Mutations in an antibody Fv facing a blue copper domain protein

The target is a blue (type 1) copper domain-containing protein from Gemmatimonadota; proteins of this family typically carry electrons. The binder is an antibody Fv, a heavy and a light variable domain. Structures and binding outcomes alike are computed here, and none has been measured. Residues are numbered sequentially along each chain as shown, not by an antibody scheme.

Target sequence: MGRLLALLATIVLFAGCGGHDVSGPMAPESAAVSMPGFSFTPFTTTIVVGETVTYDFPAESHNVIFAKVTGAPADIQETTNQKVTRSFLTAGTFPYDCTIHPGMSAVVVVR

Starting design: VH: DVQLQESGPGLVKPSQSLSLTCSVTGYSITSGYYWSWIRQFPGNKLEWMGYISFDGDTYFNPSLKSRFSITRDTSKNQFFLKLNSVTTEDTATYYCTRNHDFGGALAFWGQGTSVTVSS VL: DIQLTQTTSSLSASLGDRVTISCRASQDVDIFLNWYQQKPDGTVKLLIYYASVLESGVPSRFTASGSGRDYSLAISNLEQEDIATYFCQQDNSKPYTFGGGTKLEIK

Predicted starting complex, target first:
């Protein structure tokens, strides 16, 4: 109990710097999507009704075009080098793609 | 509007090669998507055979081993099935398909062409 | 390979009925489960993709749900045009595979 407990206490103090790369403001963010190698990462983003997804656009130009499913948020037109958020107010499955790059697609599942 | 149409011989003798053509109109096969072959055996079982992608990459169902290939002629906007050393077990209706804008679902299907392997 | 099992190979129902067709996967296929309708003339149409998303132009009386290994397609208010065979198909893992089909007849 002694030496191991002391090491765990020390680790907790240094771990207070966090284990996540949060590139936006400290506002409540439910999920983030990055676009490495002409893909959306992660492919499936799972959130709860009322939460947001942050799309982190790289230097390569992309868009985010949602399938015409009731409750899908507005499309994101061609964008580079910025973060854009979308709120999902309806439970459901919301596919999207980049119409600029064939086969670049993903999905948001809202519970 | 995208349309796919299969063509080829309806009868092939055992041990010969089966060759089928999928003619695509309304979209260039080099501009996007995955272009696939599906077959349906007597008794309705469906088998996904493989694809050729818009950039020419292929994947073939391991069940077909080295007998099966997909090629294309981009100038004619066509892609092809070749199945070597056929037996009566290759008797089926053959379909060509294109995937969906959102993932790998098969959004467009040709009408199908019936192929019988018989002496 | 992932096996898909449709335990009901044929089913008979009346116009206006609601029917449910089941599909079980041999392992988790997440949302990567699709449904197709094959008419008696052999024509095939996509109905549902991503387990639950209705394809454009498909009537809203078609619905689907499921996750993990268990999936279902429901058809409400059956019409004569619904006489067909219904297949599930997974695109989670290559090679992609189909269920054995469920033939629907209207009596």
């Amino acid at each position: 109990m002694g030496r191991l407990l002391a090491l765990l206490a020390t680790i907790v103090l240094f771990a207070g710097c966090g284990g996540h790369d949060v590139s936006g403001p400290m506002a409540p963010e439910s999920a983030a999507v990055s676009m490495p190698g002409f893909s959306f990462t992660p492919f499936t983003t799972t959130i709860v009704v009322g939460e947001t997804v942050t799309y982190d656009f790289p230097a390569e130009s992309h868009n985010v075009i949602f399938a015409k499913v009731t409750g899908a948020p507005a499309d994101i037109q061609e964008t580079t080098n910025q973060k854009v958020t979308r709120s999902f107010l309806t439970a459901g499955t919301f596919p999207y793609d980049c119409t600029i790059h064939p086969g670049m697609s993903a999905v948001v599942v809202v519970r | 509007d995208v349309q796919l149409q299969e063509s080829g011989p309806g009868l092939v003798k055992p041990s010969q090669s089966l060759s089928l053509t999928c003619s695509v109109t309304g979209y260039s096969i080099t501009s996007g998507y995955y272009w696939s072959w599906i077959r349906q055996f007597p008794g309705n079982k469906l088998e996904w055979m493989g694809y050729i992608s818009f950039d020419g990459d292929t994947y073939f169902n391991p069940s077909l081993k080295s007998r099966f290939s997909i090629t294309r002629d981009t100038s004619k906007n066509q892609f092809f099935l070749k199945l070597n050393s056929v037996t009566t077990e290759d008797t089926a209706t053959y379909y060509c398909t294109r995937n969906h804008d959102f993932g790998g679902a098969l959004a467009f299907w040709g009408q199908g062409t019936s192929v019988t392997v018989s002496s | 390979d992932i096996q898909l099992t449709q335990t009901t190979s044929s089913l008979s129902a009346s116009l206006g009925d609601r029917v449910t067709i089941s599909c079980r996967a041999s392992q988790d296929v997440d949302i990567f489960l699709n449904w197709y309708q094959q008419k008696p003339d052999g024509t095939v149409k996509l109905l549902i993709y991503y387990a639950s998303v209705l394809e454009s132009g498909v009537p809203s009386r078609f619905t689907a749900s499921g996750s993990g290994r268990d999936y279902s397609l429901a058809i409400s208010n059956l019409e004569q045009e619904d006489i067909a065979t219904y297949f599930c198909q997974q695109d989670n893992s290559k090679p992609y595979t189909f269920g054995g089909g469920t033939k629907l007849e209207i009596k």

In the starting model, the heavy chain reaches the target through CDR-H3. Heavy Phe102 lies against target Ala67, Pro95, Tyr96 and Asp97, and the backbone of heavy Gly103 hydrogen-bonds to target Ser105. The light chain covers the neighboring surface: Ile31 meets target Val107, Phe32 meets Phe43, Tyr49 meets Pro95, Tyr50 touches Phe43, Pro95 and Val107, and Val53 touches Thr93 and Pro95. Most of this surface is apolar. Each candidate below changes the incumbent, the best design so far, which at first is the starting design.

What happens when heavy Asp57, in CDR-H2, becomes serine (D57S)?

Prediction: the candidate ranks lower, and the incumbent stays. Asp57 has no lasting contact with the target, and the model finds no dependable placement for Ser57. The mutation removes a negative charge, but the contacts don't show why that should matter.

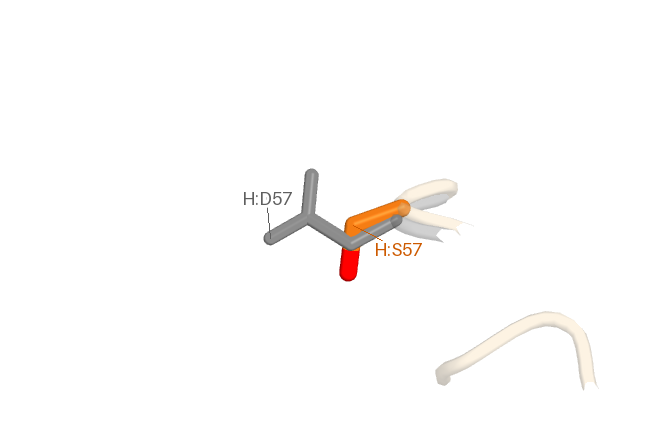
Heavy D57S laid onto the earlier design's pose, old side chain gray and new one orange, with no target residue (blue) close enough to be drawn. In every panel, a dashed line is a polar contact in that particular model; some don't hold up in repeat predictions, and the text doesn't count them.

What if heavy Phe102, in CDR-H3, becomes leucine (F102L)?

Prediction: F102L is predicted to impair binding, so it is dropped. Phe102 touches target Ala67, Pro95, Tyr96 and Asp97; Leu102 has no reliable modelled position there. Leucine is apolar too but lacks the flat aromatic ring, which may be what this patch misses.

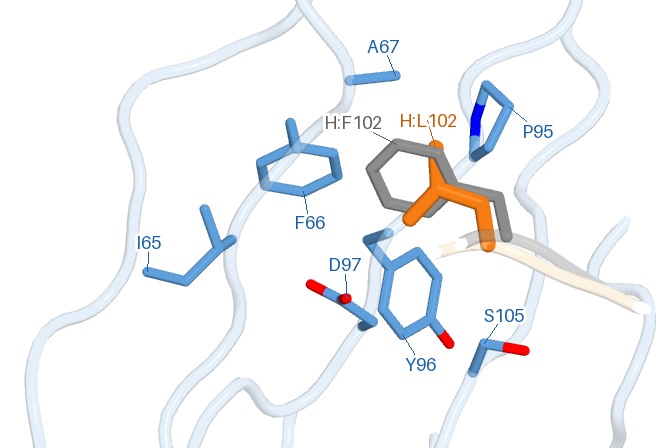
Heavy F102L laid onto the earlier design's pose, near target Phe66, Ala67, Pro95, Tyr96 and Asp97.

Does tyrosine at the same heavy position (F102Y) do the job?

Prediction: the candidate is less likely to bind, by the model, and the incumbent is unchanged. Tyrosine keeps the ring and adds a hydroxyl, yet the model can't place it with confidence against the four residues Phe102 touches. An aromatic ring alone is apparently not enough in this background; the contacts don't say why.

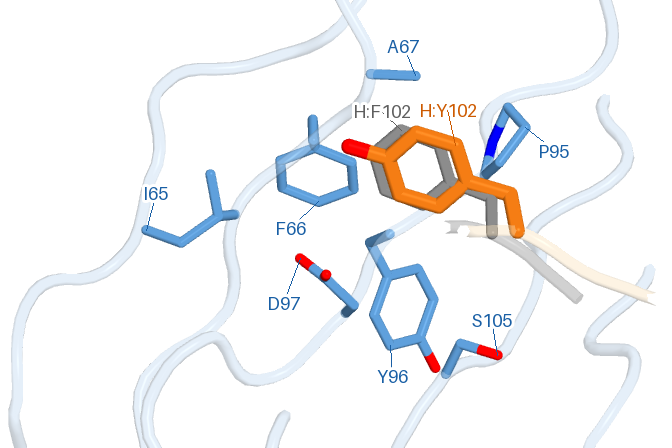
Heavy F102Y near target Phe66, Ala67, Pro95, Tyr96 and Asp97.

How does the design respond when light Tyr50, in CDR-L2, is cut back to glycine (Y50G)?

Prediction: predicted affinity falls, and tyrosine stays. Tyr50 spans target Phe43, Pro95 and Val107. Glycine has no side chain to cover them, a likely reason for the loss, and its pose is uncertain.

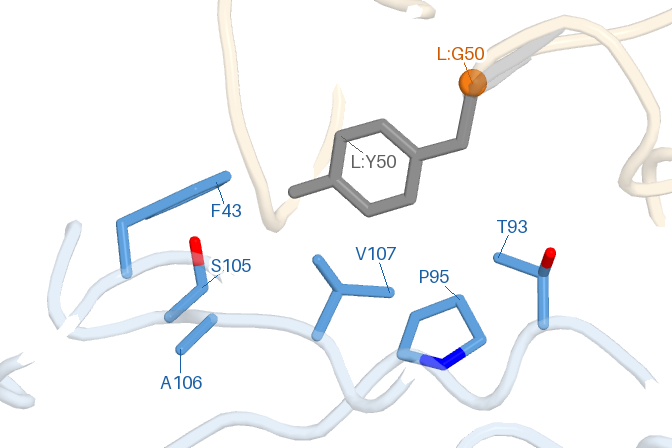
Light Y50G laid onto the earlier design's pose, near target Phe43, Pro95 and Val107.

What does serine do in place of heavy Tyr59, in CDR-H2 (Y59S)?

Prediction: this candidate ranks higher and becomes the incumbent, so Ser59 is carried forward. Neither the old tyrosine nor the new serine holds a lasting contact with the target. The gain is therefore unexplained by the contacts, though serine is much smaller.

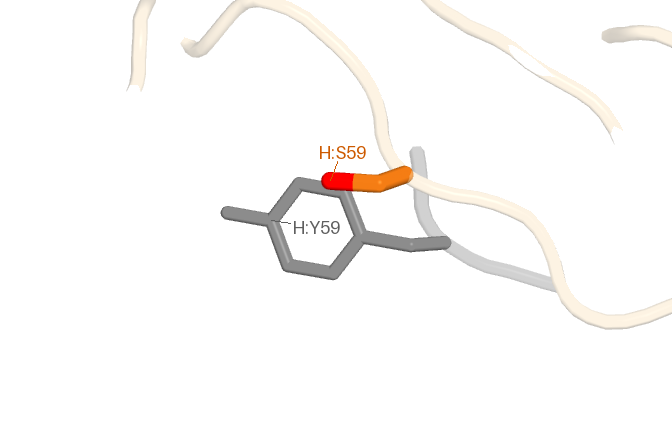
Heavy Y59S, with no target residue close enough to be drawn.

What follows from three mutations together: heavy S31I in CDR-H1, heavy F102I in CDR-H3 and light F32L in CDR-L1?

Prediction: S31I/F102I/F32L is predicted to impair binding greatly, and none of it is kept. Before, heavy Ser31 only grazes target Pro102, while heavy Phe102 covers its four residues and light Phe32 meets target Phe43. Afterward, none of the three new side chains has a trustworthy position. Two aromatic contacts are replaced by aliphatic ones, a plausible cause, but the mutations can't be separated.

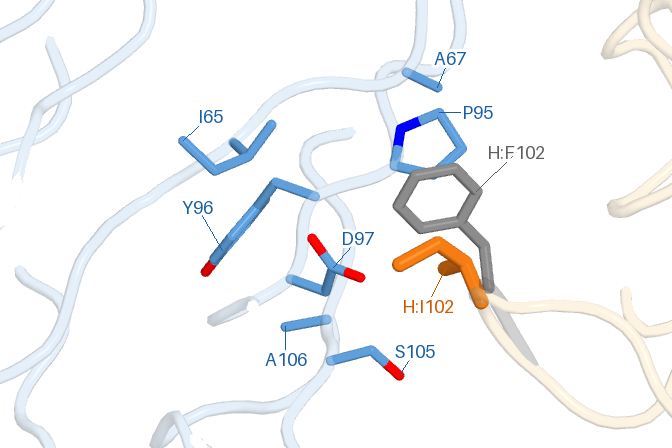
Heavy F102I laid onto the earlier design's pose, near target Ala67, Pro95, Tyr96 and Asp97.

Can heavy Gly104, in CDR-H3, become arginine (G104R)?

Prediction: predicted affinity rises by a large margin, and Arg104 joins Ser59 in the new incumbent. Arginine is long and positively charged, yet it makes no lasting contact with the target, just as glycine made none. The visible change is nearby: heavy Phe102 now also touches target Phe66. That extra apolar contact may contribute, but it seems a small clue for so large a gain.

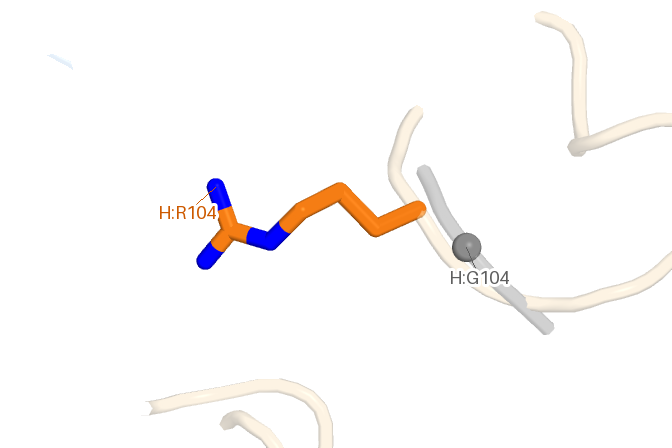
Heavy G104R, with no target residue close enough to be drawn.

What if light Tyr49, a framework residue, becomes leucine (Y49L)?

Prediction: the candidate ranks far lower, and Tyr49 remains. Tyrosine rests on target Pro95; leucine has no lasting contact. The whole pose shifts, and light Ile31 loses target Val107 as well. Leucine is smaller and not aromatic, which may leave Pro95 poorly covered.

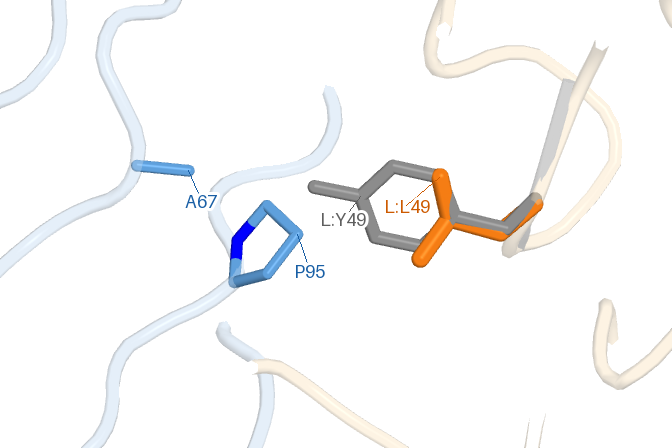
Light Y49L near target Ala67 and Pro95.

What do heavy Y33S in CDR-H1 and light A51V and E55Q, both in CDR-L2, do together?

Prediction: Y33S/A51V/E55Q is more likely to bind, by the model, and all three mutations enter the incumbent. Heavy Tyr33 gives up target Pro102, but heavy Phe54 takes up that residue. The backbone hydrogen bond from heavy Gly103 to target Ser105 is lost, while heavy Asp101 no longer sits close to the like-charged target Asp97. Easing that repulsion may help. Neither light-chain position has a lasting target contact before or after, and the credit can't be divided.

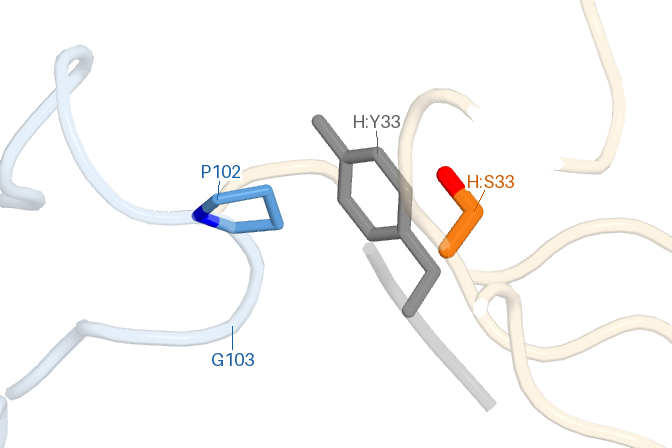
Heavy Y33S near target Pro102 and Gly103.

How does the incumbent take heavy F102I with light I31E and Y49N?

Prediction: predicted affinity falls steeply, and the incumbent stands. Heavy Phe102 had covered target Phe66, Ala67, Pro95, Tyr96 and Asp97; light Ile31 had met Val107 and light Tyr49 had met Pro95. No replacement can be placed reliably. Putting charged glutamate and polar asparagine beside apolar residues is a likely handicap, though no single mutation can be blamed.

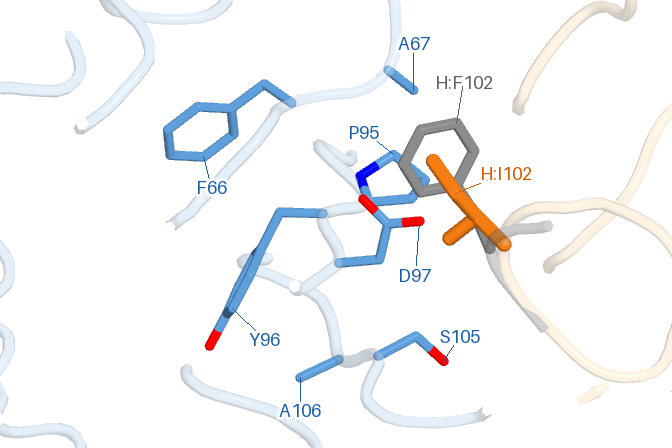
Heavy F102I laid onto the earlier design's pose, near target Phe66, Ala67, Pro95, Tyr96 and Asp97.

Would a tyrosine in place of light Ile31, in CDR-L1 (I31Y), serve better?

Prediction: I31Y is far less likely to bind, by the model, so isoleucine stays. Ile31 makes a single contact, with target Val107. Tyr31 trades it for target Thr44 and Val109 and a hydrogen bond to Arg111. A longer contact list is no guarantee of a better ranking; the larger, more polar side chain may suit this spot poorly.

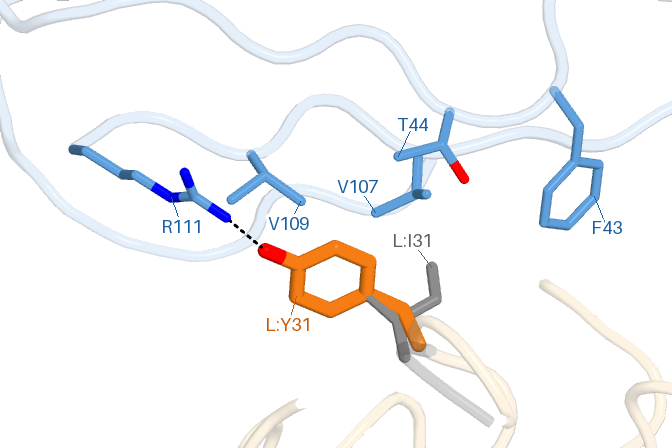
Light I31Y near target Thr44, Val107, Val109 and Arg111.

What if light Leu33, also in CDR-L1, becomes proline (L33P)?

Prediction: the candidate is predicted to impair binding severely and is set aside. Leu33 has no lasting contact with the target, so no direct contact accounts for the loss. Proline restricts the backbone, which may disturb the loop carrying light Ile31 and Phe32; the model has no sure pose for it.

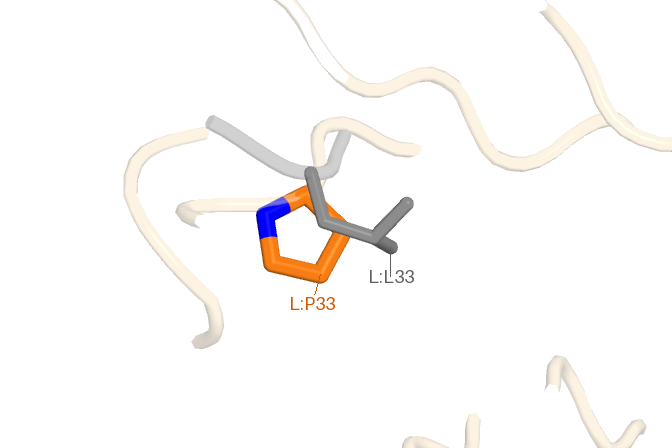
Light L33P, with no target residue close enough to be drawn.

What comes of heavy F102H and G103V, both in CDR-H3, combined with light Y49V?

Prediction: F102H/G103V/Y49V ranks far lower, and the incumbent holds. Heavy Phe102 and light Tyr49 had their usual contacts, while heavy Gly103 made only slight contact with target Ser105. All three replacements lack a convincing position. Histidine is more polar than phenylalanine, and valine is smaller than tyrosine; either could hurt, but the candidate doesn't separate them.

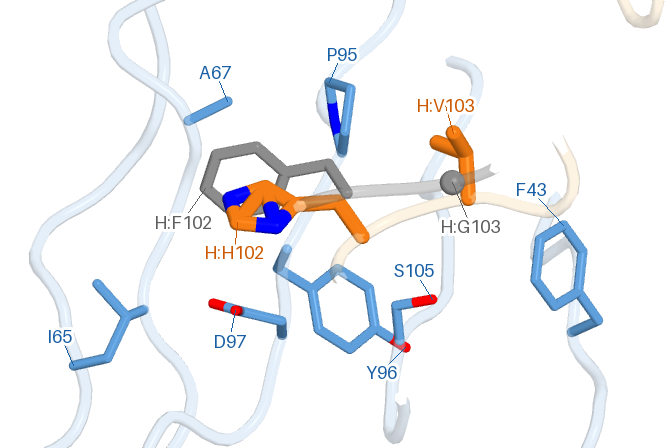
Heavy F102H and G103V near target Ala67, Pro95, Tyr96, Asp97 and Ser105.

What is the effect of heavy F54Y in CDR-H2, heavy F102Y in CDR-H3 and light N92D in CDR-L3?

Prediction: F54Y/F102Y/N92D ranks level with the incumbent, which is kept. Heavy Tyr54 still meets target Pro102, and heavy Tyr102 still touches Phe66, Ala67, Pro95, Tyr96 and Asp97. Light position 92 has no lasting contact either way. With both rings and their contacts preserved, an even result is reasonable, although offsetting effects can't be excluded.

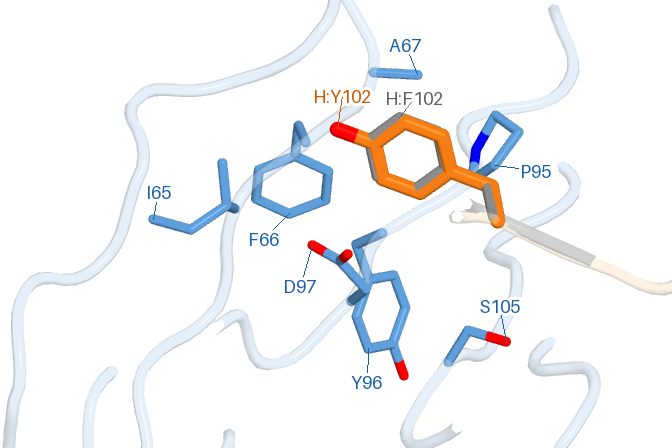
Heavy F102Y near target Phe66, Ala67, Pro95, Tyr96 and Asp97.

Is there room for tyrosine at heavy Gly103, in CDR-H3 (G103Y)?

Prediction: predicted affinity drops sharply, and glycine stays. Gly103 only brushes target Ser105, and Tyr103 can't be placed with confidence. A bulky side chain where there was none may not fit so close to the target.

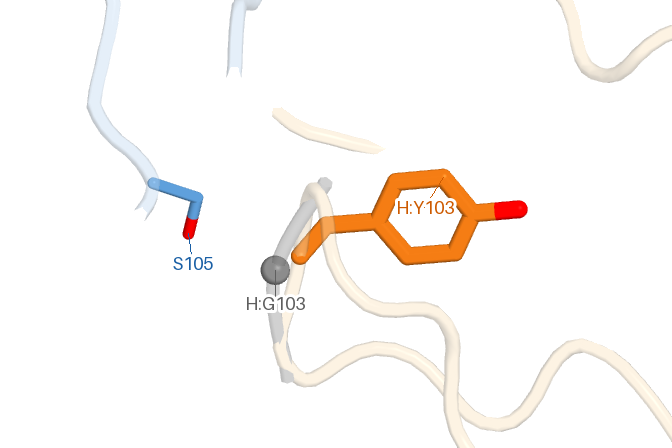
Heavy G103Y laid onto the earlier design's pose, near target Ser105.

What happens with heavy G32L in CDR-H1, heavy D101S in CDR-H3 and light Y50W in CDR-L2?

Prediction: G32L/D101S/Y50W is much less likely to bind, by the model, and is not adopted. Heavy Gly32 had grazed target Pro102, heavy Asp101 had lightly touched Asp97 and Ser105, and light Tyr50 had covered Phe43, Pro95 and Val107. None of the new residues settles into a reliable pose. Added bulk at positions 32 and 50 is one possible reason, but the mutations are not isolated.

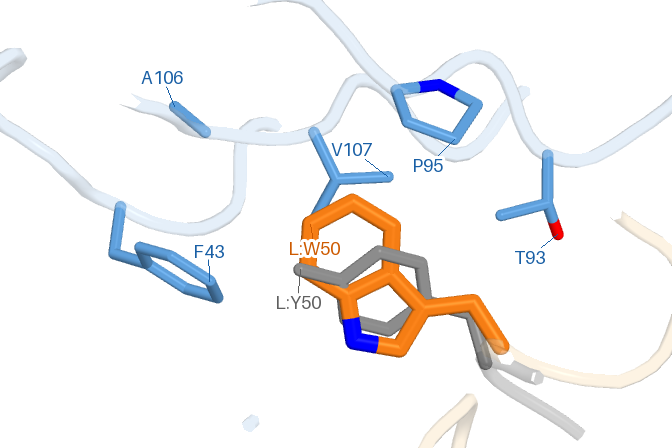
Light Y50W near target Phe43, Thr93, Pro95 and Val107.

The best design overall is therefore the incumbent carrying heavy Y33S/Y59S/G104R and light A51V/E55Q. It ranks far higher than the starting design, and its interface is modelled with confidence.

Final design: VH: DVQLQESGPGLVKPSQSLSLTCSVTGYSITSGSYWSWIRQFPGNKLEWMGYISFDGDTSFNPSLKSRFSITRDTSKNQFFLKLNSVTTEDTATYYCTRNHDFGRALAFWGQGTSVTVSS VL: DIQLTQTTSSLSASLGDRVTISCRASQDVDIFLNWYQQKPDGTVKLLIYYVSVLQSGVPSRFTASGSGRDYSLAISNLEQEDIATYFCQQDNSKPYTFGGGTKLEIK

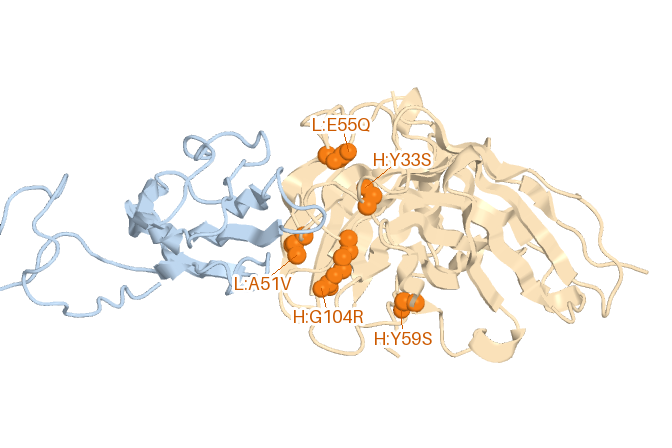
The whole final complex, target pale blue and binder pale orange, with the side chains that differ from the start as orange spheres.

What does this target want from a binder? The predictions favor apolar and aromatic side chains over its largely apolar surface. Heavy Phe102 is central, reaching target Phe66, Ala67, Pro95, Tyr96 and Asp97. Leucine alone does worse there, and isoleucine and histidine appear only in failing combinations. Tyrosine does worse in the starting design but is tolerated later, in company, so phenylalanine is the safer choice.

On the light chain, the predictions favor tyrosine at 49 for target Pro95, tyrosine at 50 for Phe43, Pro95 and Val107, and isoleucine at 31 for Val107. Phe32, facing Phe43, is best kept, though it changes only within a combination; Val53, beside Thr93 and Pro95, is never tested. Heavy Phe54 covers target Pro102, and tyrosine seems able to do the same.

The predictions advise against bulk at heavy Gly103, proline at light 33 and, more tentatively, charge at light 31. They also show that positions without direct contacts matter: heavy Y59S and G104R both help, for reasons the contacts leave largely open.